Our target was an archaeal protein of the thioredoxin family, or possibly a single domain of that protein.

Here is its sequence: MKNIVDIQAEDFDDEIKSNNPVVVEFWIKSCGNCKKFKPIYETLSEIFGGRLKFTRINMFESVKNLRLAEGLGVEETPTVKLFQKSKEIGEIVGFKRLEAATEEIKKIVKKSN

The design work began from this 63-residue helical minibinder: MSDERDRIVEEAMEEINELLERMDSESKEEFLRNLEKILEKYGEYPEVRIAFRFVLRSFRDRQ

Predicted structure:
Amino acid sequence: MKNIVDIQAEDFDDEIKSNNPVVVEFWIKSCGNCKKFKPIYETLSEIFGGRLKFTRINMFESVKNLRLAEGLGVEETPTVKLFQKSKEIGEIVGFKRLEAATEEIKKIVKKSN
Amino acid sequence: MSDERDRIVEEAMEEINELLERMDSESKEEFLRNLEKILEKYGEYPEVRIAFRFVLRSFRDRQ
């Protein structure tokens, strides 16, 4: 996960303040779709890594991580949420193939400008 | 984090995570029985019930 930073709930508020969009994957180690999505998320981080910061939060790593995900309305894993200037600007829910996920991110970033 | 409630919920999450590590090596019946024991012990905590929802989805997706 070269360009992807594992973060915790305690880091979240500071991370999402960024003027550049921050991408946050909510995931669980046992999740089959998360396992399939991992190489796709890595490739996305390479495609967009100069413009967007890629992070992920393991929902089951701490109670605070779980509470954060619940408070943000995460109901499925993987869920990718994009934030900019402390606002959620979009999301991708569930497994998506690389091409679809790429187009979704481009759309989200374009709309938030 | 000195909140005793948080410590109890963290303990529950540890048990859930350990059970999930064994998901592929246990029978369906053993996995569900062990999951039920965790709920019996910790099910009064909303965080545990939320985690349980994700666990059941992960289990079904692998079947």
């Amino acid at each position: 996960m070269k360009n992807i930073v594992d973060i915790q709930a305690e880091d979240f508020d500071d991370e999402i303040k960024s003027n550049n969009p921050v991408v946050v994957e909510f995931w669980i180690k046992s999740c089959g779709n998360c396992k399939k999505f991992k190489p796709i998320y890595e490739t996305l981080s390479e495609i967009f890594g100069g413009r967007l910061k890629f992070t992920r939060i393991n929902m089951f790593e701490s109670v605070k991580n779980l509470r954060l995900a619940e408070g943000l309305g995460v109901e499925e894993t993987p869920t990718v949420k994009l934030f900019q200037k402390s606002k959620e600007i979009g999301e991708i829910v569930g497994f998506k193939r690389l091409e679809a996920a790429t187009e979704e991110i481009k759309k989200i970033v374009k709309k938030s400008n | 984090m000195s909140d005793e409630r948080d410590r109890i919920v963290e303990e529950a999450m540890e048990e859930i995570n350990e059970l999930l590590e064994r998901m592929d090596s246990e029978s369906k019946e053993e996995f569900l029985r062990n999951l039920e024991k965790i709920l019996e012990k910790y099910g009064e905590y909303p965080e545990v019930r939320i985690a349980f929802r994700f666990v059941l989805r992960s289990f079904r997706d692998r079947q």

The site brought together two stretches of the target. One ran from Ile28 to Lys35 and included Ser30, Cys31 and Gly32. The other, between Met59 and Thr77, offered the hydrophobic side chains of Phe60, Val63 and Leu66 alongside charged residues such as Arg67 and Glu76.

The binder met this surface with its first and third helices. Its Met13, Ile16, Leu20, Ala51, Phe54 and Val55 gathered around the target's Phe60, while its Asp6 and Glu47 formed salt bridges with the target's Arg67.

Every structure and every effect on binding that I will describe was a computational prediction, and none was measured. A script chose the replacements, and each candidate was built on the running best and compared with it.

## Candidate 1: Glu21Asp

Glu21Asp appeared inconsequential for predicted binding. Glu21, on the binder's first helix, had no lasting contact with the target, whereas the shorter aspartate formed a salt bridge with the target's Lys29. Why did that not help? An exposed ion pair competes with water, so it may have added little. The starting design remained the running best.

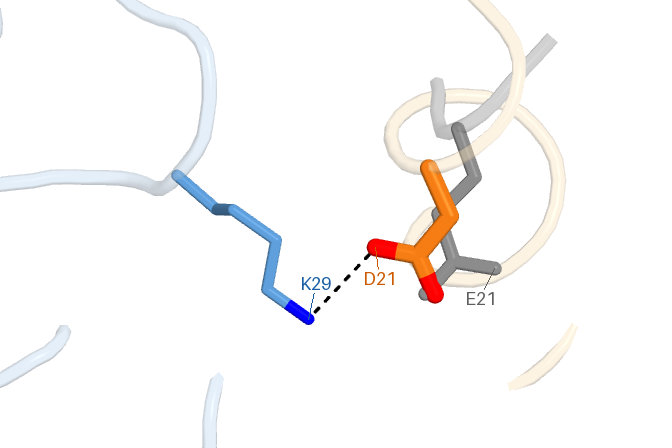
Glu21Asp is shown near the target's Lys29, with the old side chain in gray, the new one in orange and target residues in blue. Only one of the repeated predictions is pictured each time, with dashes for its possible hydrogen bonds; some don't hold up in repeat predictions, and the text doesn't count them.

## Candidate 2: Ala51Phe

Following Ala51Phe, the target was predicted to be bound far worse than by the running best. Ala51, on the third helix, had rested its methyl group against the target's Phe60. With phenylalanine there, the binder could no longer be placed reliably, so I have no new contacts to describe. The spot may have been closely fitted to alanine, with no room for a ring. Ala51 stayed.

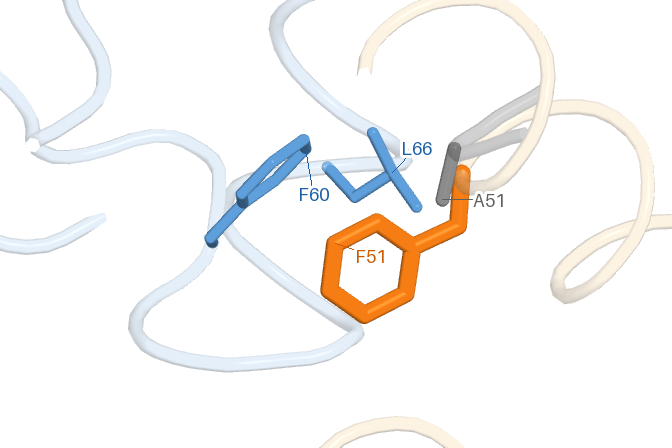
Ala51Phe is shown with the target's Phe60 and Leu66.

## Candidate 3: Glu47Asp and Arg53Met

The computed assessment of Glu47Asp with Arg53Met placed the pair below the running best. Both sat on the third helix. Asp47 still lay against the target's Arg67 and kept the salt bridge. Arg53 had only grazed the target's Val74 and Glu75, and methionine made no steady contact, while the binder's Ile50 newly reached the target's Leu66. These modest shifts did not explain the decline, and neither replacement was kept.

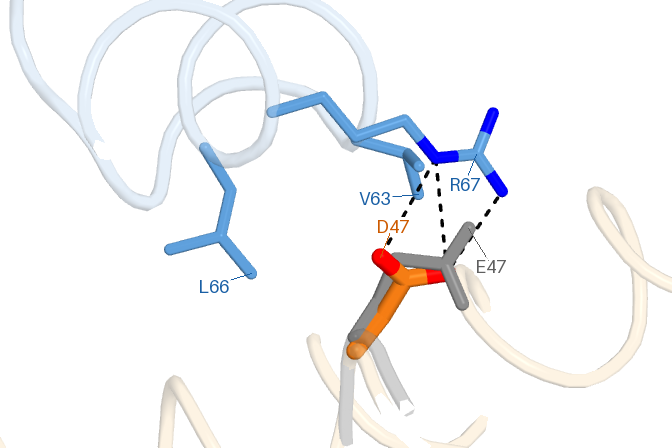
Glu47Asp is shown with the target's Val63, Leu66 and Arg67.

## Candidate 4: Met1Tyr and Val55Trp

Should the binder carry Met1Tyr and Val55Trp, the prediction ran, its affinity would fall steeply. Met1, at the start of the chain, had no regular contact with the target, but Val55, on the third helix, touched the target's Phe60. The candidate had no dependable bound position. Crowding by the large tryptophan seemed the likelier cause, although the two were never tested apart. Both were dropped.

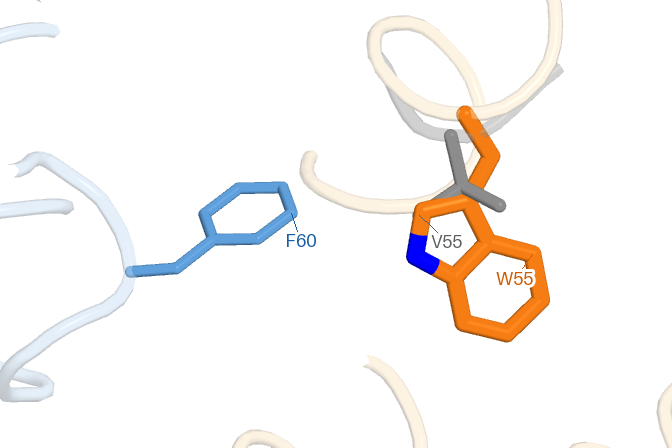
Val55Trp is shown beside the target's Phe60.

## Candidate 5: Asp6Tyr and Arg57Glu

Modeling suggested that, upon Asp6Tyr and Arg57Glu, the binder lost a great deal of affinity. Asp6, on the first helix, had paired with the target's Arg67, and Arg57, on the third, had brushed its Glu75 and Glu76. How the new candidate would sit was left uncertain. Tyrosine might have been too bulky at position 6, or glutamate at 57 might have been repelled by its acidic neighbors on the target. Neither went forward.

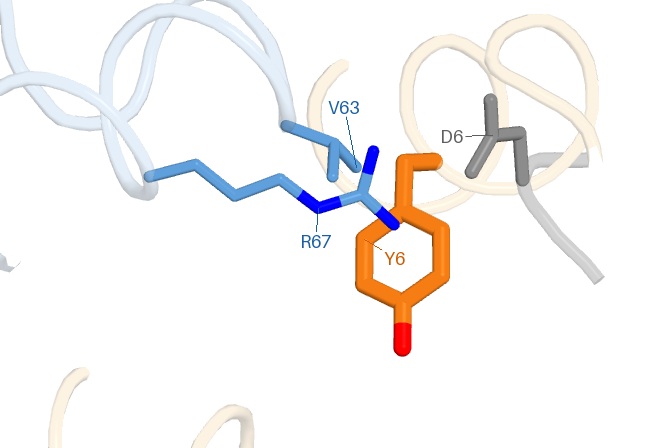
Asp6Tyr is shown with the target's Val63 and Arg67, with the variant laid onto the earlier design's pose.

## Candidate 6: Ala51Trp

As a result of Ala51Trp, much of the predicted affinity was lost. Tryptophan put an even larger ring system where alanine had met the target's Phe60, and again no trustworthy complex emerged. Aromatic rings often associate well, but they need space, and this position apparently had little to spare. The running best was unchanged.

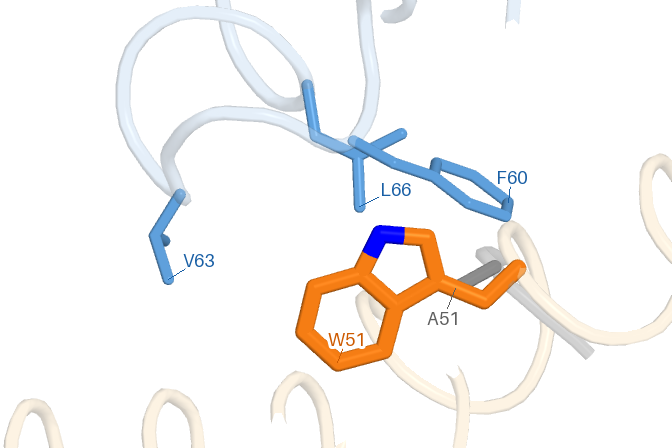
Ala51Trp is shown with the target's Phe60, Val63 and Leu66.

## Candidate 7: Met13Val

Met13Val appeared severely detrimental to modeled binding. Met13 had reached from the first helix to the target's Phe60 and Leu66, and with valine the binder found no convincing placement. Valine is also hydrophobic, but it is shorter and branches right beside the backbone, which suits a helix less well. I would infer that reach and shape mattered here. The replacement was discarded.

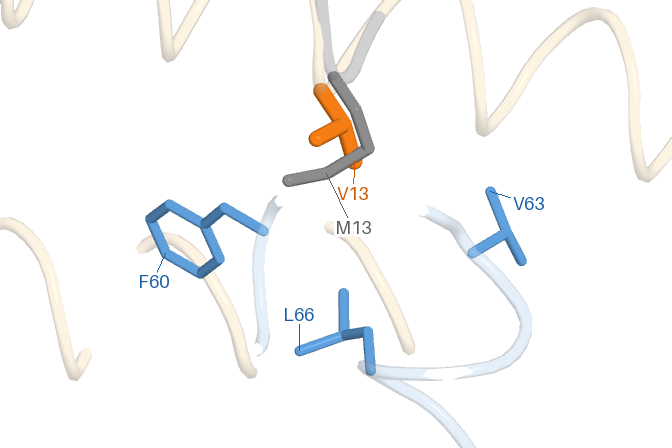
Met13Val is shown with the target's Phe60, Val63 and Leu66.

## Candidate 8: Arg62Lys

Following Arg62Lys, the target was expected to be bound about as well as by the running best. Arg62, at the end of the third helix, had hydrogen bonded to the backbone of the target's Ser30 while sitting near the similarly charged Lys35. Lysine held on to neither, and the binder's Ser58 settled against Ser30. Losing a hydrogen bond and escaping a repulsion may have canceled out. Arg62 was retained.

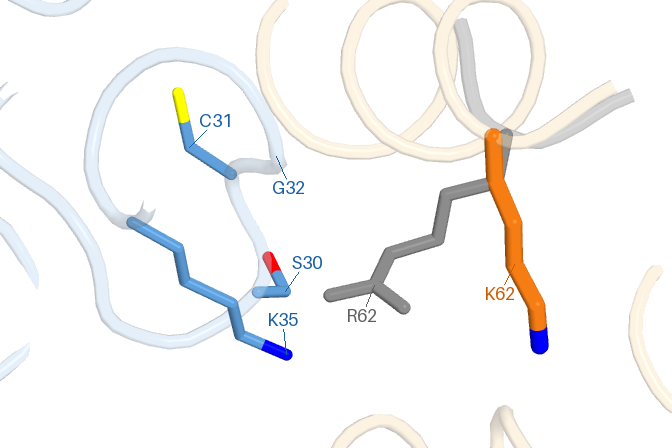
Arg62Lys is shown with the target's Ser30, Cys31, Gly32 and Lys35.

## Candidate 9: Ala51Gly

The prediction for Ala51Gly placed it far below the running best. Glycine removed the methyl group that had touched the target's Phe60, and the binding arrangement became unreliable. It may have left a gap, loosened the helix, or both. Taken with the two aromatic replacements, this suggested a narrow size requirement at position 51, so alanine stayed.

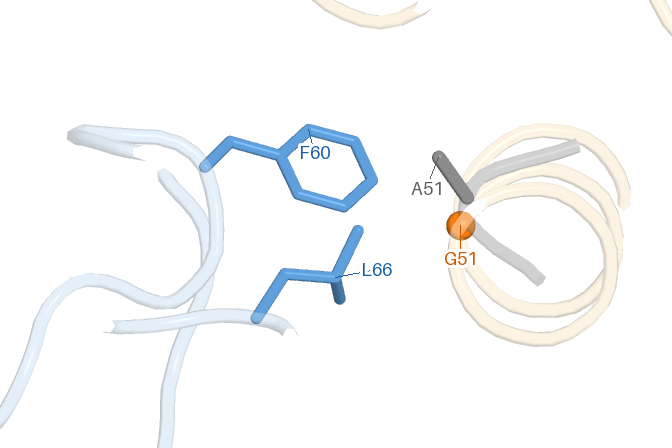
Ala51Gly is shown with the target's Phe60 and Leu66.

## Candidate 10: Glu26Val and Ser58Asp

With Glu26Val and Ser58Asp, the binder's affinity was predicted to rise. Position 26, in a loop, had no steady target contact before or after. On the third helix, Ser58 had only skimmed the target's Ser30 and Cys31, whereas aspartate sat against Cys31 and hydrogen bonded to the backbone of Gly32. A carboxylate is a good partner for backbone amides at the start of a helix, which made Asp58 the plausible contributor, though it was not tested alone.

Elsewhere, the binder's Asp6 gained contact with the target's Val63, its Met13 reached Ser62 and Val63, and its Phe54 came away from Phe60. Both replacements entered the running best.

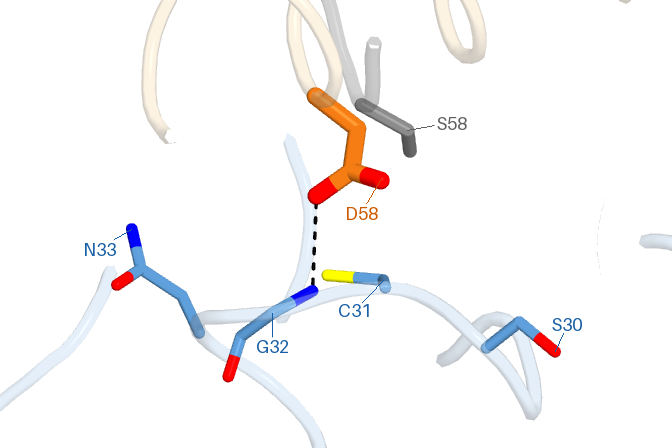
Ser58Asp is shown with the target's Ser30, Cys31, Gly32 and Asn33.

## Candidate 11: Asp61Arg

Modeling suggested that the binder gained affinity upon Asp61Arg. Near the end of the third helix, Asp61 had made only glancing contact with the target's Asn33. Arginine formed a salt bridge with the target's Glu76 and a hydrogen bond to the backbone of Thr77. Its length and positive charge probably suited this acidic patch, and the gain came even though the binder's Asp6 and Met13 gave up their recently acquired contacts. Arg61 was carried forward.

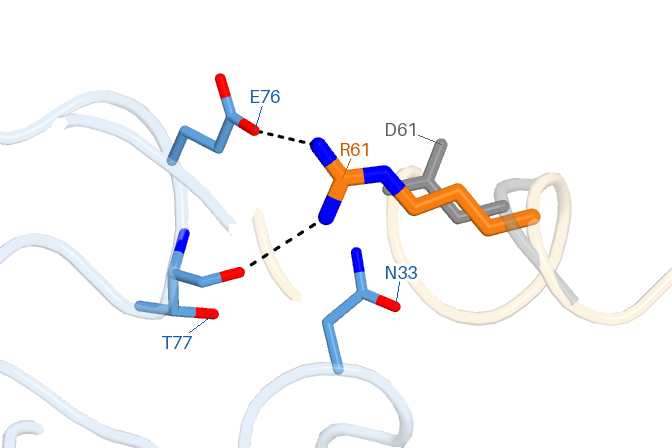
Asp61Arg is shown with the target's Asn33, Glu76 and Thr77.

## Candidate 12: Glu10Asn and Met23Gln

As a result of Glu10Asn and Met23Gln, predicted affinity was essentially neither gained nor lost. On the first helix, asparagine did what Glu10 had done, lying against the target's Val63 and hydrogen bonding to its backbone, so a charge seemed unnecessary there. Position 23, on the same helix, only brushed the target's Ser30 either way. The binder's Glu47 picked up Val63, while its Arg61 lost the bond to Thr77. The pair was not adopted.

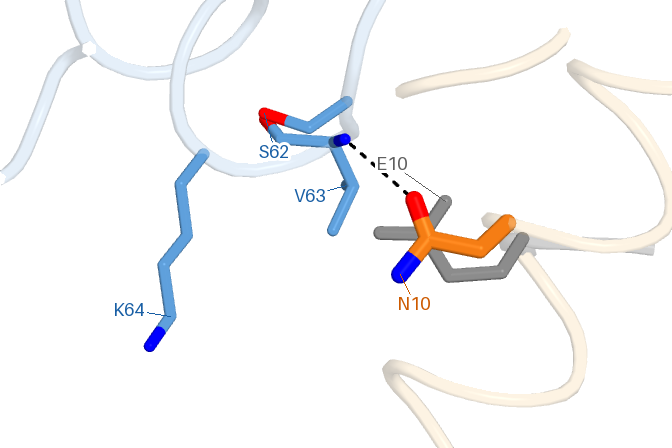
Glu10Asn is shown with the target's Ser62, Val63 and Lys64.

## Candidate 13: Glu10Asn and Met13Leu

Glu10Asn together with Met13Leu appeared beneficial to predicted binding. Asn10 again preserved the contacts with the target's Val63. Where Met13 had touched the target's Phe60 and Leu66, leucine touched Phe60, Ser62 and Val63, and the binder's Asp6 and Glu47 also came against Val63.

Leucine extends farther than valine, favors helices and is less flexible than methionine, so it may have filled this space more neatly. The previous candidate hinted that Asn10 did little, but Leu13 was never tried alone. Both joined the running best.

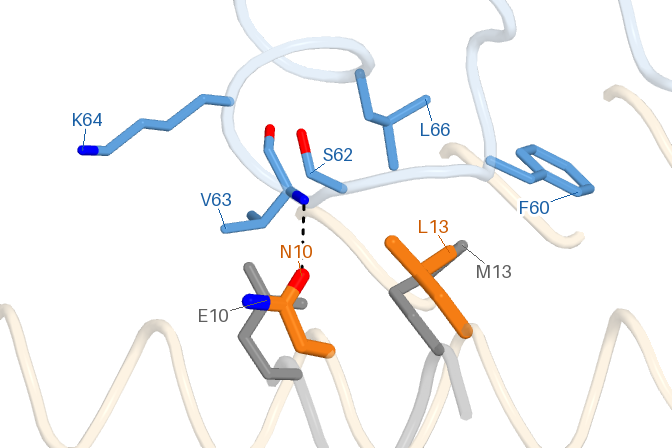
Met13Leu and Glu10Asn are shown with the target's Phe60, Ser62, Val63, Lys64 and Leu66.

## Candidate 14: Asp6Asn and Ile8Thr

Following Asp6Asn and Ile8Thr, both on the first helix, the target was predicted to be held about as well as before. Asn6 stayed against the target's Val63 and exchanged the salt bridge with Arg67 for a hydrogen bond. Position 8 made no lasting contact in either form, and the binder's Leu13 slipped off Val63. A neutral polar group of similar size apparently sufficed at position 6. The running best stood.

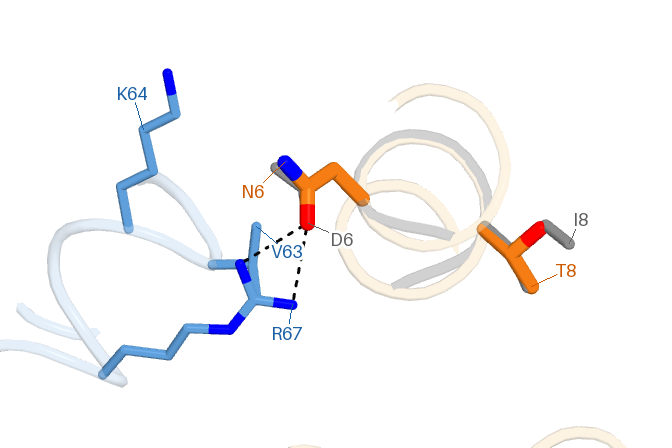
Asp6Asn and Ile8Thr are shown with the target's Val63, Lys64 and Arg67.

## Candidate 15: Asp6Asn and Met23Gln

The computed comparison put Asp6Asn with Met23Gln roughly level with the running best. Asn6 once more touched the target's Val63 and hydrogen bonded to Arg67, while neither methionine nor glutamine at 23 now engaged the target. This supported the idea that the charge at position 6 was dispensable. Neither replacement was taken up.

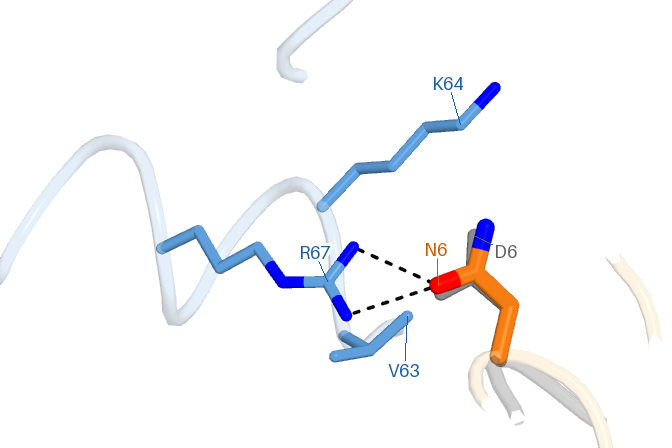
Asp6Asn is shown with the target's Val63, Lys64 and Arg67.

## Candidate 16: Leu13Arg and Ile16Tyr

If the binder carried Leu13Arg and Ile16Tyr, its affinity was expected to fall sharply. These first-helix residues had both leaned on the target's Phe60, with Leu13 also meeting Ser62 and Val63. No credible bound arrangement remained. Burying a charge at 13 or squeezing in a ring at 16 could each have disrupted the hydrophobic cluster, and I cannot separate the two. Both were rejected.

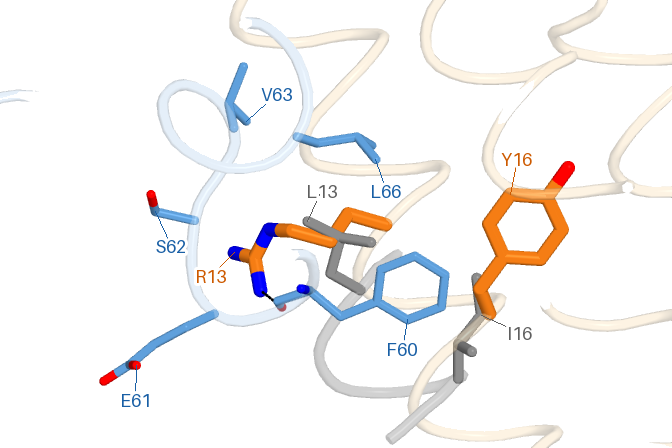
Leu13Arg and Ile16Tyr are shown with the target's Phe60, Glu61, Ser62, Val63 and Leu66.

## Candidate 17: Glu14Asp and Glu36Gln

Modeling suggested that, upon Glu14Asp and Glu36Gln, the binder more or less retained its affinity. Neither position 14, on the first helix, nor position 36, on the second, had a steady target contact before or after. These conservative changes presumably left the interface alone, and they were not kept.

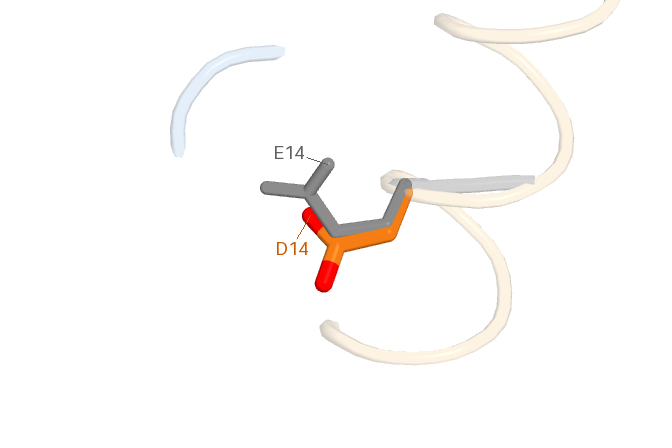
Glu14Asp is shown with no target residue close enough to be drawn.

## The overall best design

The overall best was candidate 13, which carried Glu10Asn, Met13Leu, Glu26Val, Ser58Asp and Asp61Arg. It was predicted to bind far better than the starting design, and its interface was modeled with confidence.

Its sequence was: MSDERDRIVNEALEEINELLERMDSVSKEEFLRNLEKILEKYGEYPEVRIAFRFVLRDFRRRQ

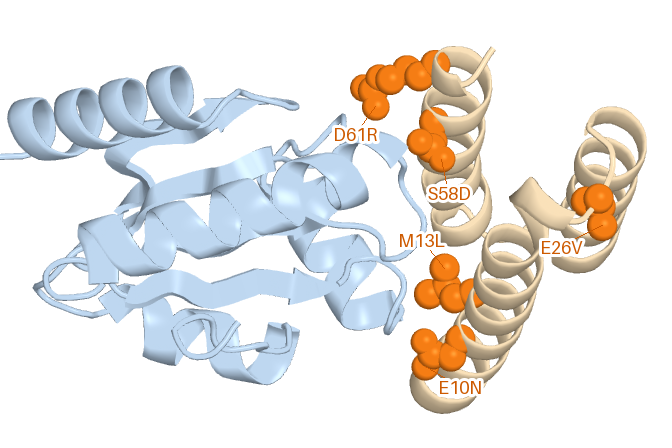
The whole final complex is shown with the target in pale blue, the binder in pale orange and the side chains that differ from the start as orange spheres.

So what did this target want? The predictions favored a closely fitted hydrophobic cluster around its Phe60, supplied by the binder's Leu13, Ile16, Leu20, Ala51 and Val55, with Asn17 hydrogen bonding to the Phe60 backbone. Beside it, the binder's Phe54, which was never varied, covered the target's Ile28, Met59 and Val74 through Thr77.

Around that center, they favored polar groups matched to their partners. The binder's Asp58 met the target's Gly32 backbone, and its Arg61, the only replacement shown to improve the prediction by itself, met Glu76 and Thr77. Arg57 also paired with Glu76 in the final model. On the other side, Glu47 and Asp6 faced the target's Arg67, and asparagine was acceptable at both 6 and 10.

What the predictions disfavored most clearly was glycine or a large aromatic at 51, and valine at 13. Paired replacements also cast suspicion on bulky rings at 6, 16 and 55, a charge at 13 and an acid at 57. Overall, they favored keeping the fit around the target's Phe60 snug and adding polar contacts toward its Gly32 and Glu76.